Q: An arginine on a strand of the target, flanked by a loop and a helical surface, is the landmark of this site. The target is a bacterial antibiotic biosynthesis monooxygenase, and the binder is a 63-residue minibinder.

Target sequence: MIGCGLLIRVHARPGREHDVEGFLREGCALVEDEVGTAAWIALRVNCTTFGAFVAFAAEEDRRAHLMGRLTTALLDRSDELFVRPPTIERVDVLGAKLPEAGKRLSHLGDLGY

Starting binder: SYPAELLQEMEEAIMQMDDADNEELLEALREANRLRRRAEDEDDPISYEEAEAMYQEFKRRFQ

Backbone model:
């Protein structure tokens, strides 16, 4: 169950736009073993602005992600890739609908039939 | 090790910065990363005094 998240926004330096995109595409691998990270969604907002939404069941999982490999790598490369520091907003999740491969058997079949 | 304990304290302090603005959050995370990397230097091992000094500076800046 998703309860909280992180809303991340970055602004690529001129000429580094593809590098930022590549970093975000690679980021899935860096969070693959984070059990508490329920979803990681990389975003291209426009040609120079990118971001991610990261979802967690609990605040403890969010805090673990903030100390994790992806966040560390983001901060390590910040001066190289971005015109200004990333923004990282801690948010409450008011509701979520996420696909689950092979687990959609809980769909209409769970309606008490 | 002793630096790992100080890092855990920094991480716990960052967990309590719910009202910190973005710049303060990023600076705290960068400082925790700085101690972690310093402590990983096997060619120039961090002393207890240096690790404690970094931790006290963190506390002074971020509570």
């Amino acid at each position: 169950m998703i309860g909280c998240g992180l809303l991340i926004r970055v602004h690529a330096r001129p000429g580094r736009e593809h590098d930022v995109e590549g970093f975000l595409r690679e980021g899935c691998a860096l969070v693959e073993d984070e059990v508490g990270t329920a979803a990681w969604i990389a975003l291209r907002v426009n040609c120079t602005t990118f971001g991610a939404f990261v979802a967690f069941a609990a605040e403890e999982d969010r805090r673990a992600h903030l100390m994790g490999r992806l966040t560390t790598a983001l901060l390590d490369r910040s001066d190289e890739l971005f015109v200004r520091p990333p923004t990282i907003e801690r948010v409450d999740v008011l509701g979520a609908k996420l696909p689950e491969a092979g687990k959609r058997l809980s769909h209409l079949g769970d309606l008490g039939y | 090790s002793y630096p790992a304990e100080l890092l855990q304290e920094m991480e716990e302090a960052i967990m309590q910065m719910d009202d910190a603005d973005n710049e303060e959050l990023l600076e705290a995370l960068r400082e925790a990363n700085r101690l972690r990397r310093r402590a990983e230097d096997e060619d120039d091992p961090i002393s207890y005094e240096e690790a404690e000094a970094m931790y006290q500076e963190f506390k002074r800046r971020f509570q």

How do the two meet?

A: Every structure and outcome here is a computed prediction, untested by experiment. That arginine, target Arg90, hydrogen-bonds to the backbone of the binder's loop at Met17, Asp18 and Ala20. The binder's first helix rests against target Arg63 and Met67, while its second runs from target Ile88 past Leu66 and Leu75 to Asp76.

Q: Ile14Gly, Met17Val and Leu25Phe together: good idea or bad idea for binding?

A: Bad idea; predicted binding drops. Originally, Ile14 lies against target Met67, the Met17 backbone bonds to Arg90, and Leu25 grazes Ile88 and Arg90. The candidate cannot be placed reliably on the target, and no single edit can be blamed.

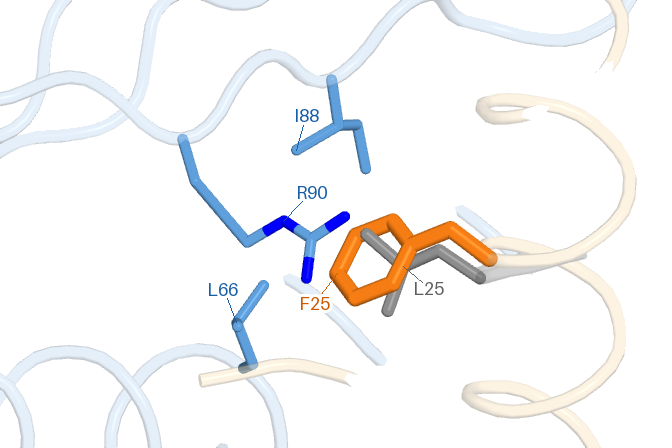
Leu25Phe, with the old side chain gray, the new one orange, and target Leu66, Ile88 and Arg90 blue. These views use one predicted model apiece and draw its polar contacts as dashes; some don't hold up in repeat predictions, and the text doesn't count them.

Q: What about Asp18Lys in the loop? Worth it?

A: Not for binding; little change is expected. A backbone hydrogen bond to target Arg90 gives way to a salt bridge with target Glu59, perhaps an even trade. The starting binder remains the working design.

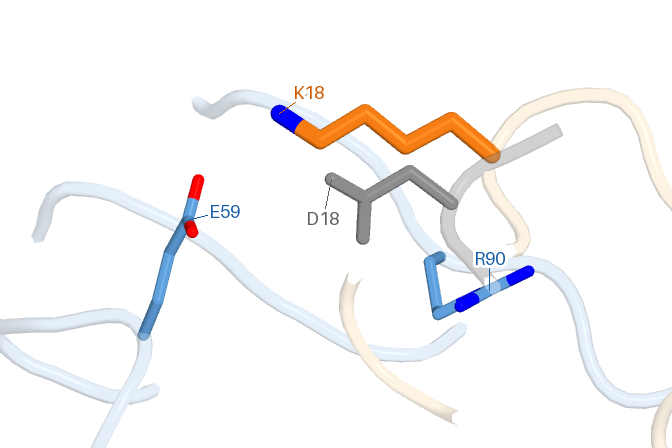
Asp18Lys with target Glu59 and Arg90.

Q: Is Glu23Asp an upgrade?

A: More of a sidegrade, by prediction, so it isn't kept. Neither acid at this second-helix position makes lasting contact with the target, which probably explains why shortening it matters so little.

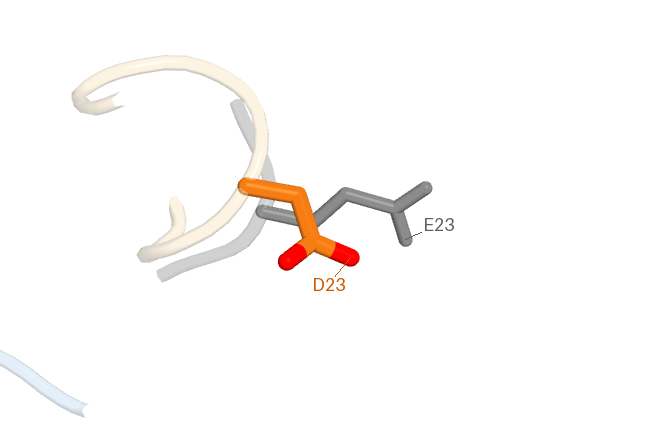
Glu23Asp, with no target residue near enough to draw.

Q: Is Asn22Asp an improvement over the working design?

A: Yes, a predicted improvement, and it carries forward. Asn22, early in the second helix, hydrogen-bonds to the target backbone at Pro86 and Ile88 and touches Thr87. Asp22 instead lies against Ile88 and Glu89, bonds to the Arg90 backbone and forms a salt bridge with its side chain. That charge pairing plausibly drives the gain.

Elsewhere, binder Asp18 gains a salt bridge with target Arg63, Asn33 a hydrogen bond to target Asp76, and Arg37 packing against that same acid. Binder Leu26 loses touch with target Pro86, and Leu29 with Leu75.

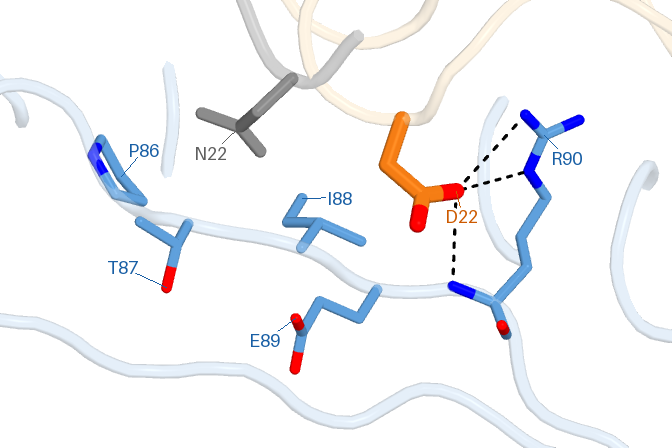
Asn22Asp with target Pro86, Thr87, Ile88, Glu89 and Arg90.

Q: With Glu11Gln, would the binder hold on more firmly?

A: Yes, more firmly in the model, so Gln11 joins the working design. Both side chains rest on target Met67 from the first helix, so the contacts don't explain the gain. A neutral amide may simply sit more comfortably than a charge beside methionine.

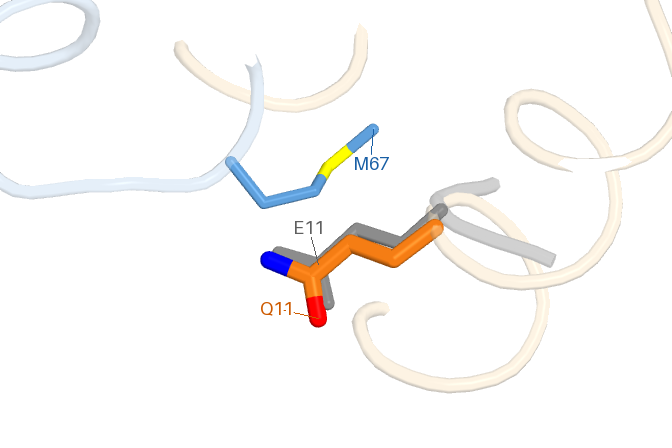
Glu11Gln beside target Met67.

Q: Arg36Val: good idea or bad?

A: Bad; predicted binding drops sharply. In the working design, Arg36 reaches from the second helix to form a salt bridge with target Asp76. Short, uncharged valine makes no lasting contact, which suggests that the bridge matters.

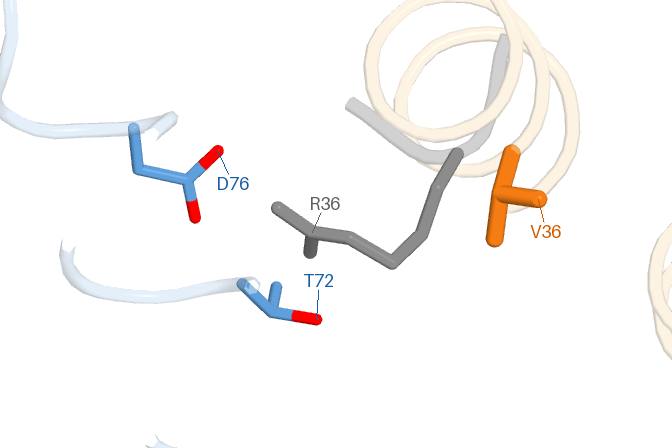
Arg36Val with target Thr72 and Asp76.

Q: Are Leu25Phe, Arg30Lys and Asn33Gly worth making together?

A: Probably not; binding is predicted to fall steeply. Along the second helix, Leu25 leans on target Arg90, Arg30 skims Leu75 and Pro85, and Asn33 touches Leu75 while hydrogen-bonding to Asp76. The candidate has no dependable bound arrangement. Glycine removes the bonding side chain and may loosen the helix, but its share of the loss is unknown.

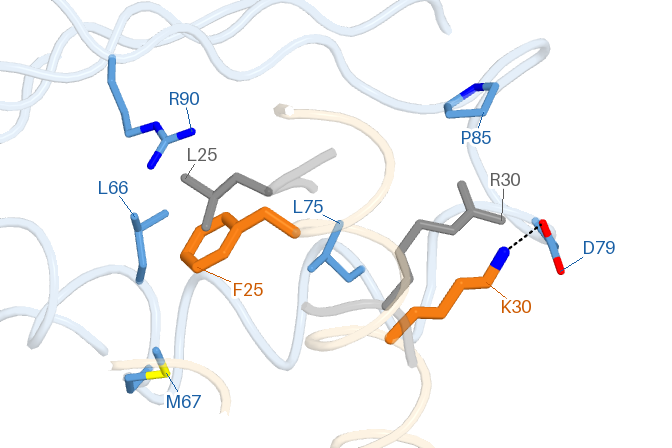
Leu25Phe and Arg30Lys with target Leu66, Met67, Leu75, Asp79, Pro85 and Arg90.

Q: Is Asn33Met alone an upgrade?

A: No, a large predicted downgrade. Methionine is longer than asparagine and cannot donate its hydrogen bond to target Asp76. A compact polar group may be needed here, although the candidate's placement is too uncertain to show new contacts.

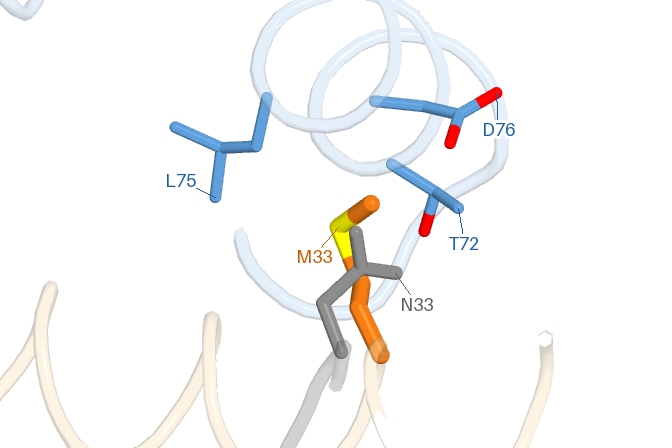
Asn33Met with target Thr72, Leu75 and Asp76.

Q: Does combining Asp18Ala, Leu29Arg and Arg30Pro improve on the working design?

A: No, it's modelled as a big step backward, with no trustworthy fit to the target. Alanine cannot keep Asp18's salt bridge to target Arg63, arginine puts a charge where Leu29 meets the nonpolar Leu66 and Met67, and proline can disrupt the second helix. Any of these could contribute.

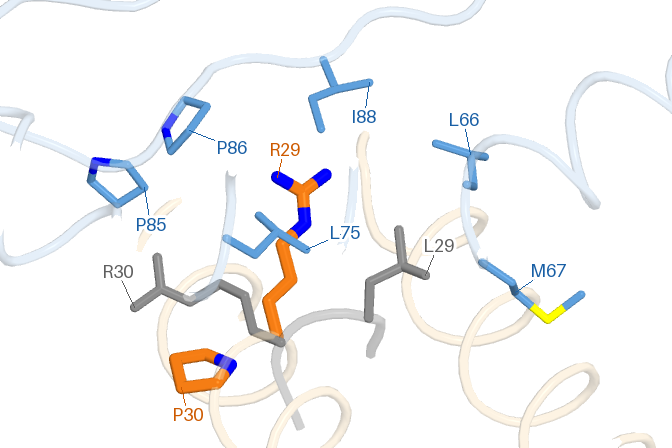
Leu29Arg and Arg30Pro with target Leu66, Met67, Leu75, Pro85, Pro86 and Ile88.

Q: Would Ile14Gln give a firmer hold?

A: No, a far weaker one is predicted. Ile14 offers target Met67 a branched hydrocarbon surface, and with glutamine the binder finds no convincing position. The polar amide is probably a poor substitute in that hydrophobic contact.

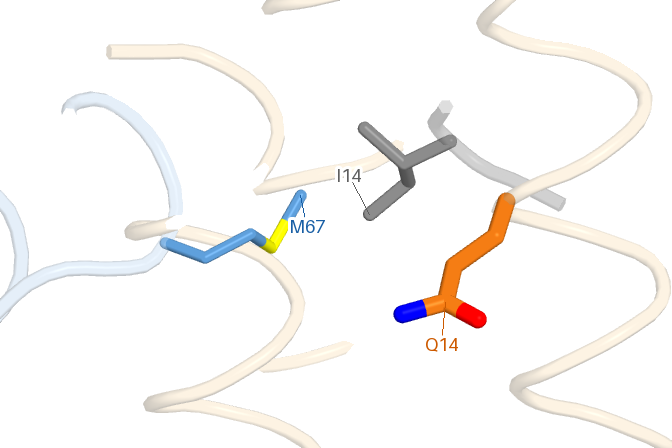
Ile14Gln near target Met67, with the candidate laid onto the working design's pose.

Q: Is Leu29Val a good idea for binding?

A: No, expected affinity drops. Leu29 spans target Leu66 and Met67, whereas the shorter valine reaches only Leu66. The backbones of binder Ile14 and Met17 gain hydrogen bonds to target Arg63, Asp22 gains contact with Ile88, and Asp18 escapes the like charge of Glu59. Apparently none of this repays the lost packing.

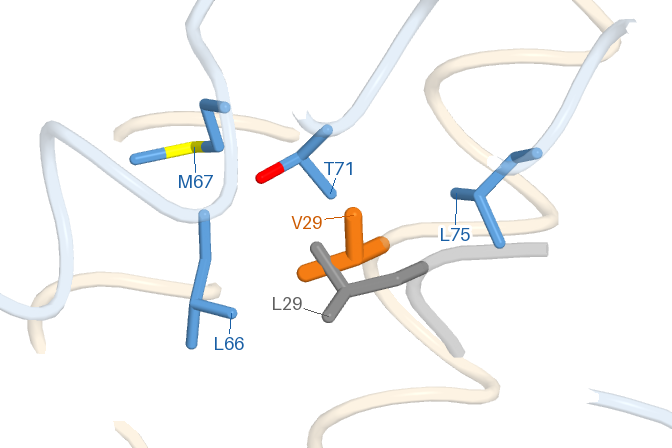
Leu29Val with target Leu66, Met67, Thr71 and Leu75.

Q: How about Ile14Gly by itself? Worth it?

A: Probably not; a large fall in binding is predicted. Without a side chain, position 14 loses target Met67, though binder Asp22 picks up contact with Ile88. Glycine may also weaken the first helix, but together with the glutamine result this points to a need for hydrophobic bulk.

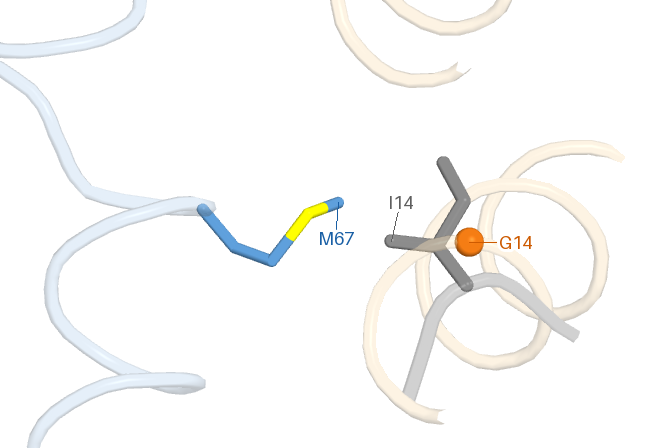
Ile14Gly beside target Met67.

Q: Is the loop combination Met17Asp, Asp18Tyr and Ala20Glu an upgrade?

A: No, a severe downgrade in the prediction. Met17 and Ala20 hold target Arg90 through their backbones, and Asp18 pairs with target Arg63. No reliable complex emerges after the edits. They may reshape the loop as well as remove that pairing, but their effects cannot be separated.

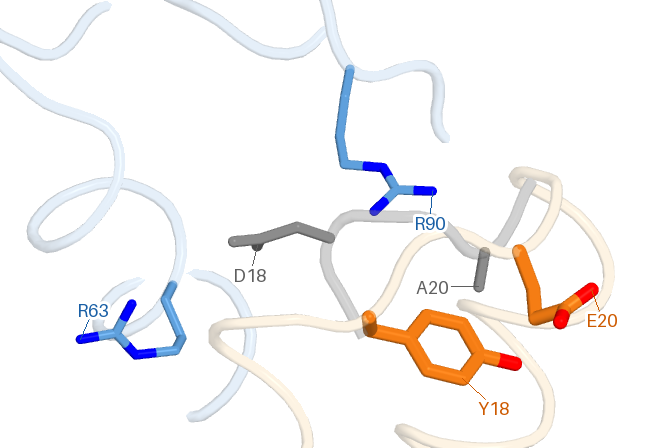
Asp18Tyr and Ala20Glu with target Arg63 and Arg90.

Q: Is Asp22Tyr an improvement?

A: No, it's a long step backward for computed binding. Tyrosine lies against target Leu6, Leu66 and Arg90, but gives up aspartate's salt bridge and backbone hydrogen bond with Arg90. Binder Leu25 also loses Arg90, and target Arg63 trades binder Asp18 for Asp19 and the backbones of Ile14 and Met17. Aromatic packing seems unable to replace the charged anchor.

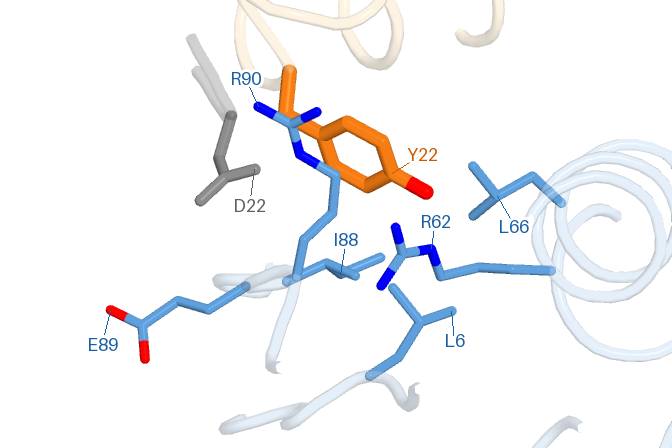
Asp22Tyr with target Leu6, Arg62, Leu66, Ile88, Glu89 and Arg90.

Q: Would the binder hold more firmly with Leu29Ala?

A: No, much less firmly by prediction, and where it would sit is unclear. Alanine's methyl group is probably too small to cover target Leu66 and Met67. From leucine to valine to alanine, the outcome worsens as the side chain shrinks.

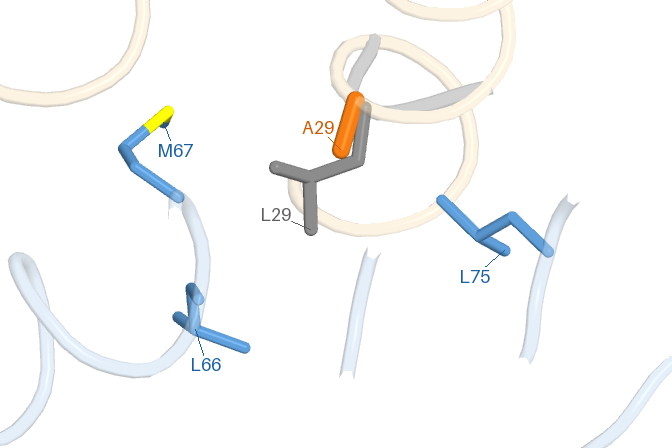
Leu29Ala laid onto the working design's pose, with target Leu66, Met67 and Leu75.

Q: Asp22Asn, restoring the starting residue: good idea or bad?

A: Bad; modelled binding drops a long way. Asparagine keeps the contact with target Glu89 and the bond to the Arg90 backbone, but the salt bridge becomes an ordinary hydrogen bond. Since the two side chains are nearly the same shape, the negative charge looks decisive.

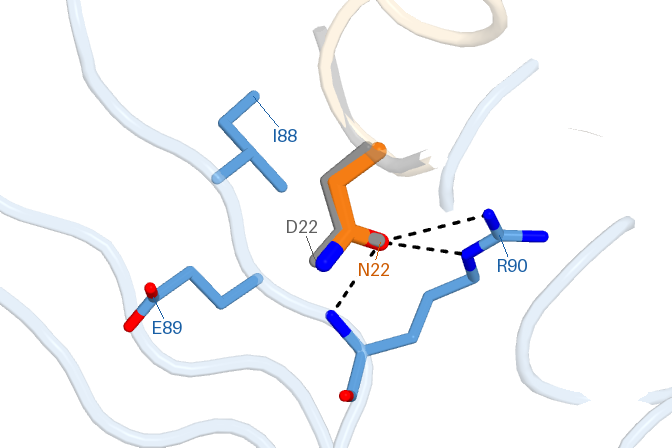
Asp22Asn with target Ile88, Glu89 and Arg90.

Q: Is Asp18Trp worth it?

A: Probably not; binding is expected to fall heavily. Asp18 pairs with target Arg63, despite sitting near the like-charged Glu59. Tryptophan hydrogen-bonds to Glu59, touches Glu59, Arg63 and Leu66, and bonds to Arg90 through its backbone. However, the salt bridge goes, and binder Asn33 loses target Leu75. Bulk or the lost bridge may be responsible; the tolerated lysine belongs to a design that lacks this bridge to begin with.

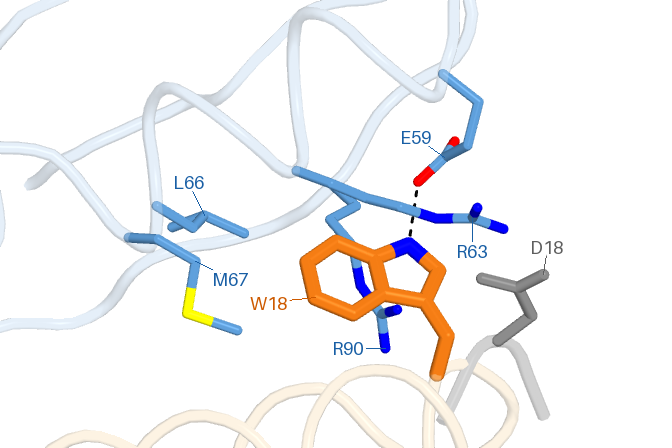
Asp18Trp with target Glu59, Arg63, Leu66, Met67 and Arg90.

Q: Are Ala4Tyr, Asp21Ser and Asp44Asn together an upgrade?

A: Yes, a predicted upgrade, and all three enter the working design. Position 4 in the first helix and position 44 in a later loop have no persistent target contact before or after, and loop position 21 only brushes target Arg90 either way. The contacts don't account for the gain, and no one edit can take the credit.

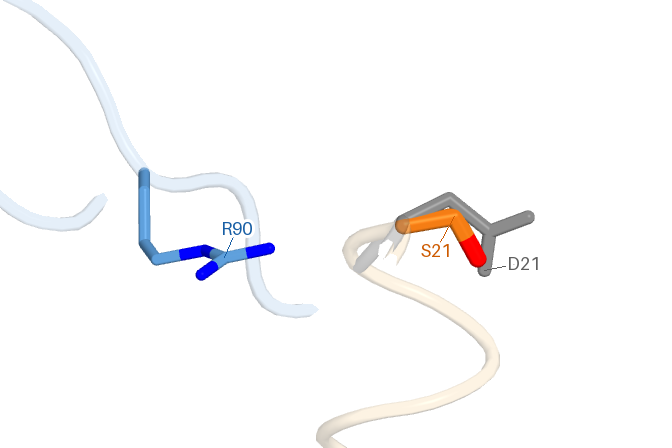
Asp21Ser near target Arg90.

Q: Do Ser21Pro, Asp22Asn and Asn33His improve on that working design?

A: No, they're a major step backward in predicted binding. Pro21 still just grazes target Arg90, and His33 keeps the Leu75 contact and Asp76 hydrogen bond while adding packing against Asp76. Asn22 again forfeits the Arg90 salt bridge. That is the likeliest cause, given its effect alone, though the other edits may contribute.

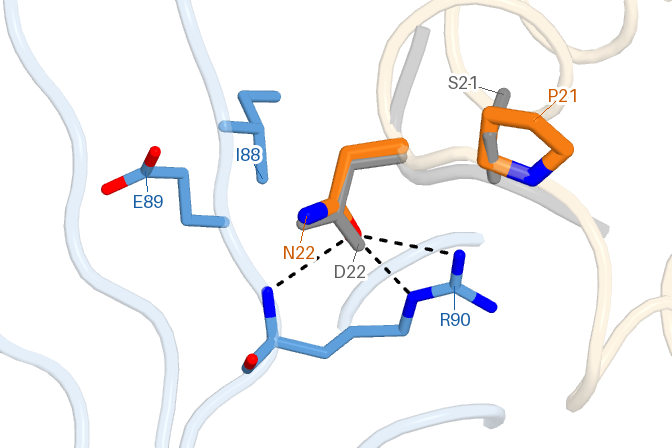
Asp22Asn and Ser21Pro with target Ile88, Glu89 and Arg90.

Q: Which design comes out best overall?

A: The one carrying Ala4Tyr, Glu11Gln, Asp21Ser, Asn22Asp and Asp44Asn. It is predicted to bind far better than the start, and its interface is modelled with confidence.

Final binder: SYPYELLQEMQEAIMQMDDASDEELLEALREANRLRRRAEDEDNPISYEEAEAMYQEFKRRFQ

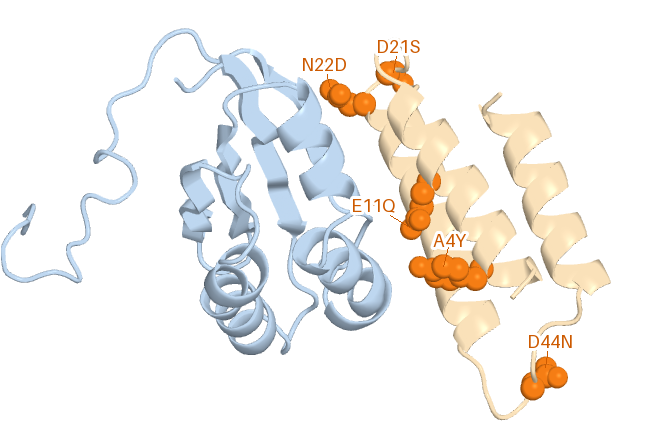
The whole final complex, with the target pale blue, the binder pale orange, and side chains that differ from the start as orange spheres.

Q: So what does this target want from a binder?

A: The predictions favor a hydrophobic patch flanked by matched charges. Target Arg90 is best met by aspartate at binder position 22, supported by Leu25 and the loop backbone at 17, 18 and 20. Target Leu66 and Met67 suit full-sized nonpolar side chains, supplied by binder Leu29 and Ile14, with neutral glutamine preferred to glutamate at 11. Target Arg63 pairs with binder Asp18, while target Asp76 takes a hydrogen bond from Asn33 and a salt bridge from Arg36.

On the binder, the predictions argue against a neutral or aromatic residue at 22, a smaller one at 29, glycine or a polar amide at 14, tryptophan at 18, methionine at 33 and valine at 36. Where a large ring adds packing at the cost of an existing salt bridge, they favor keeping the bridge.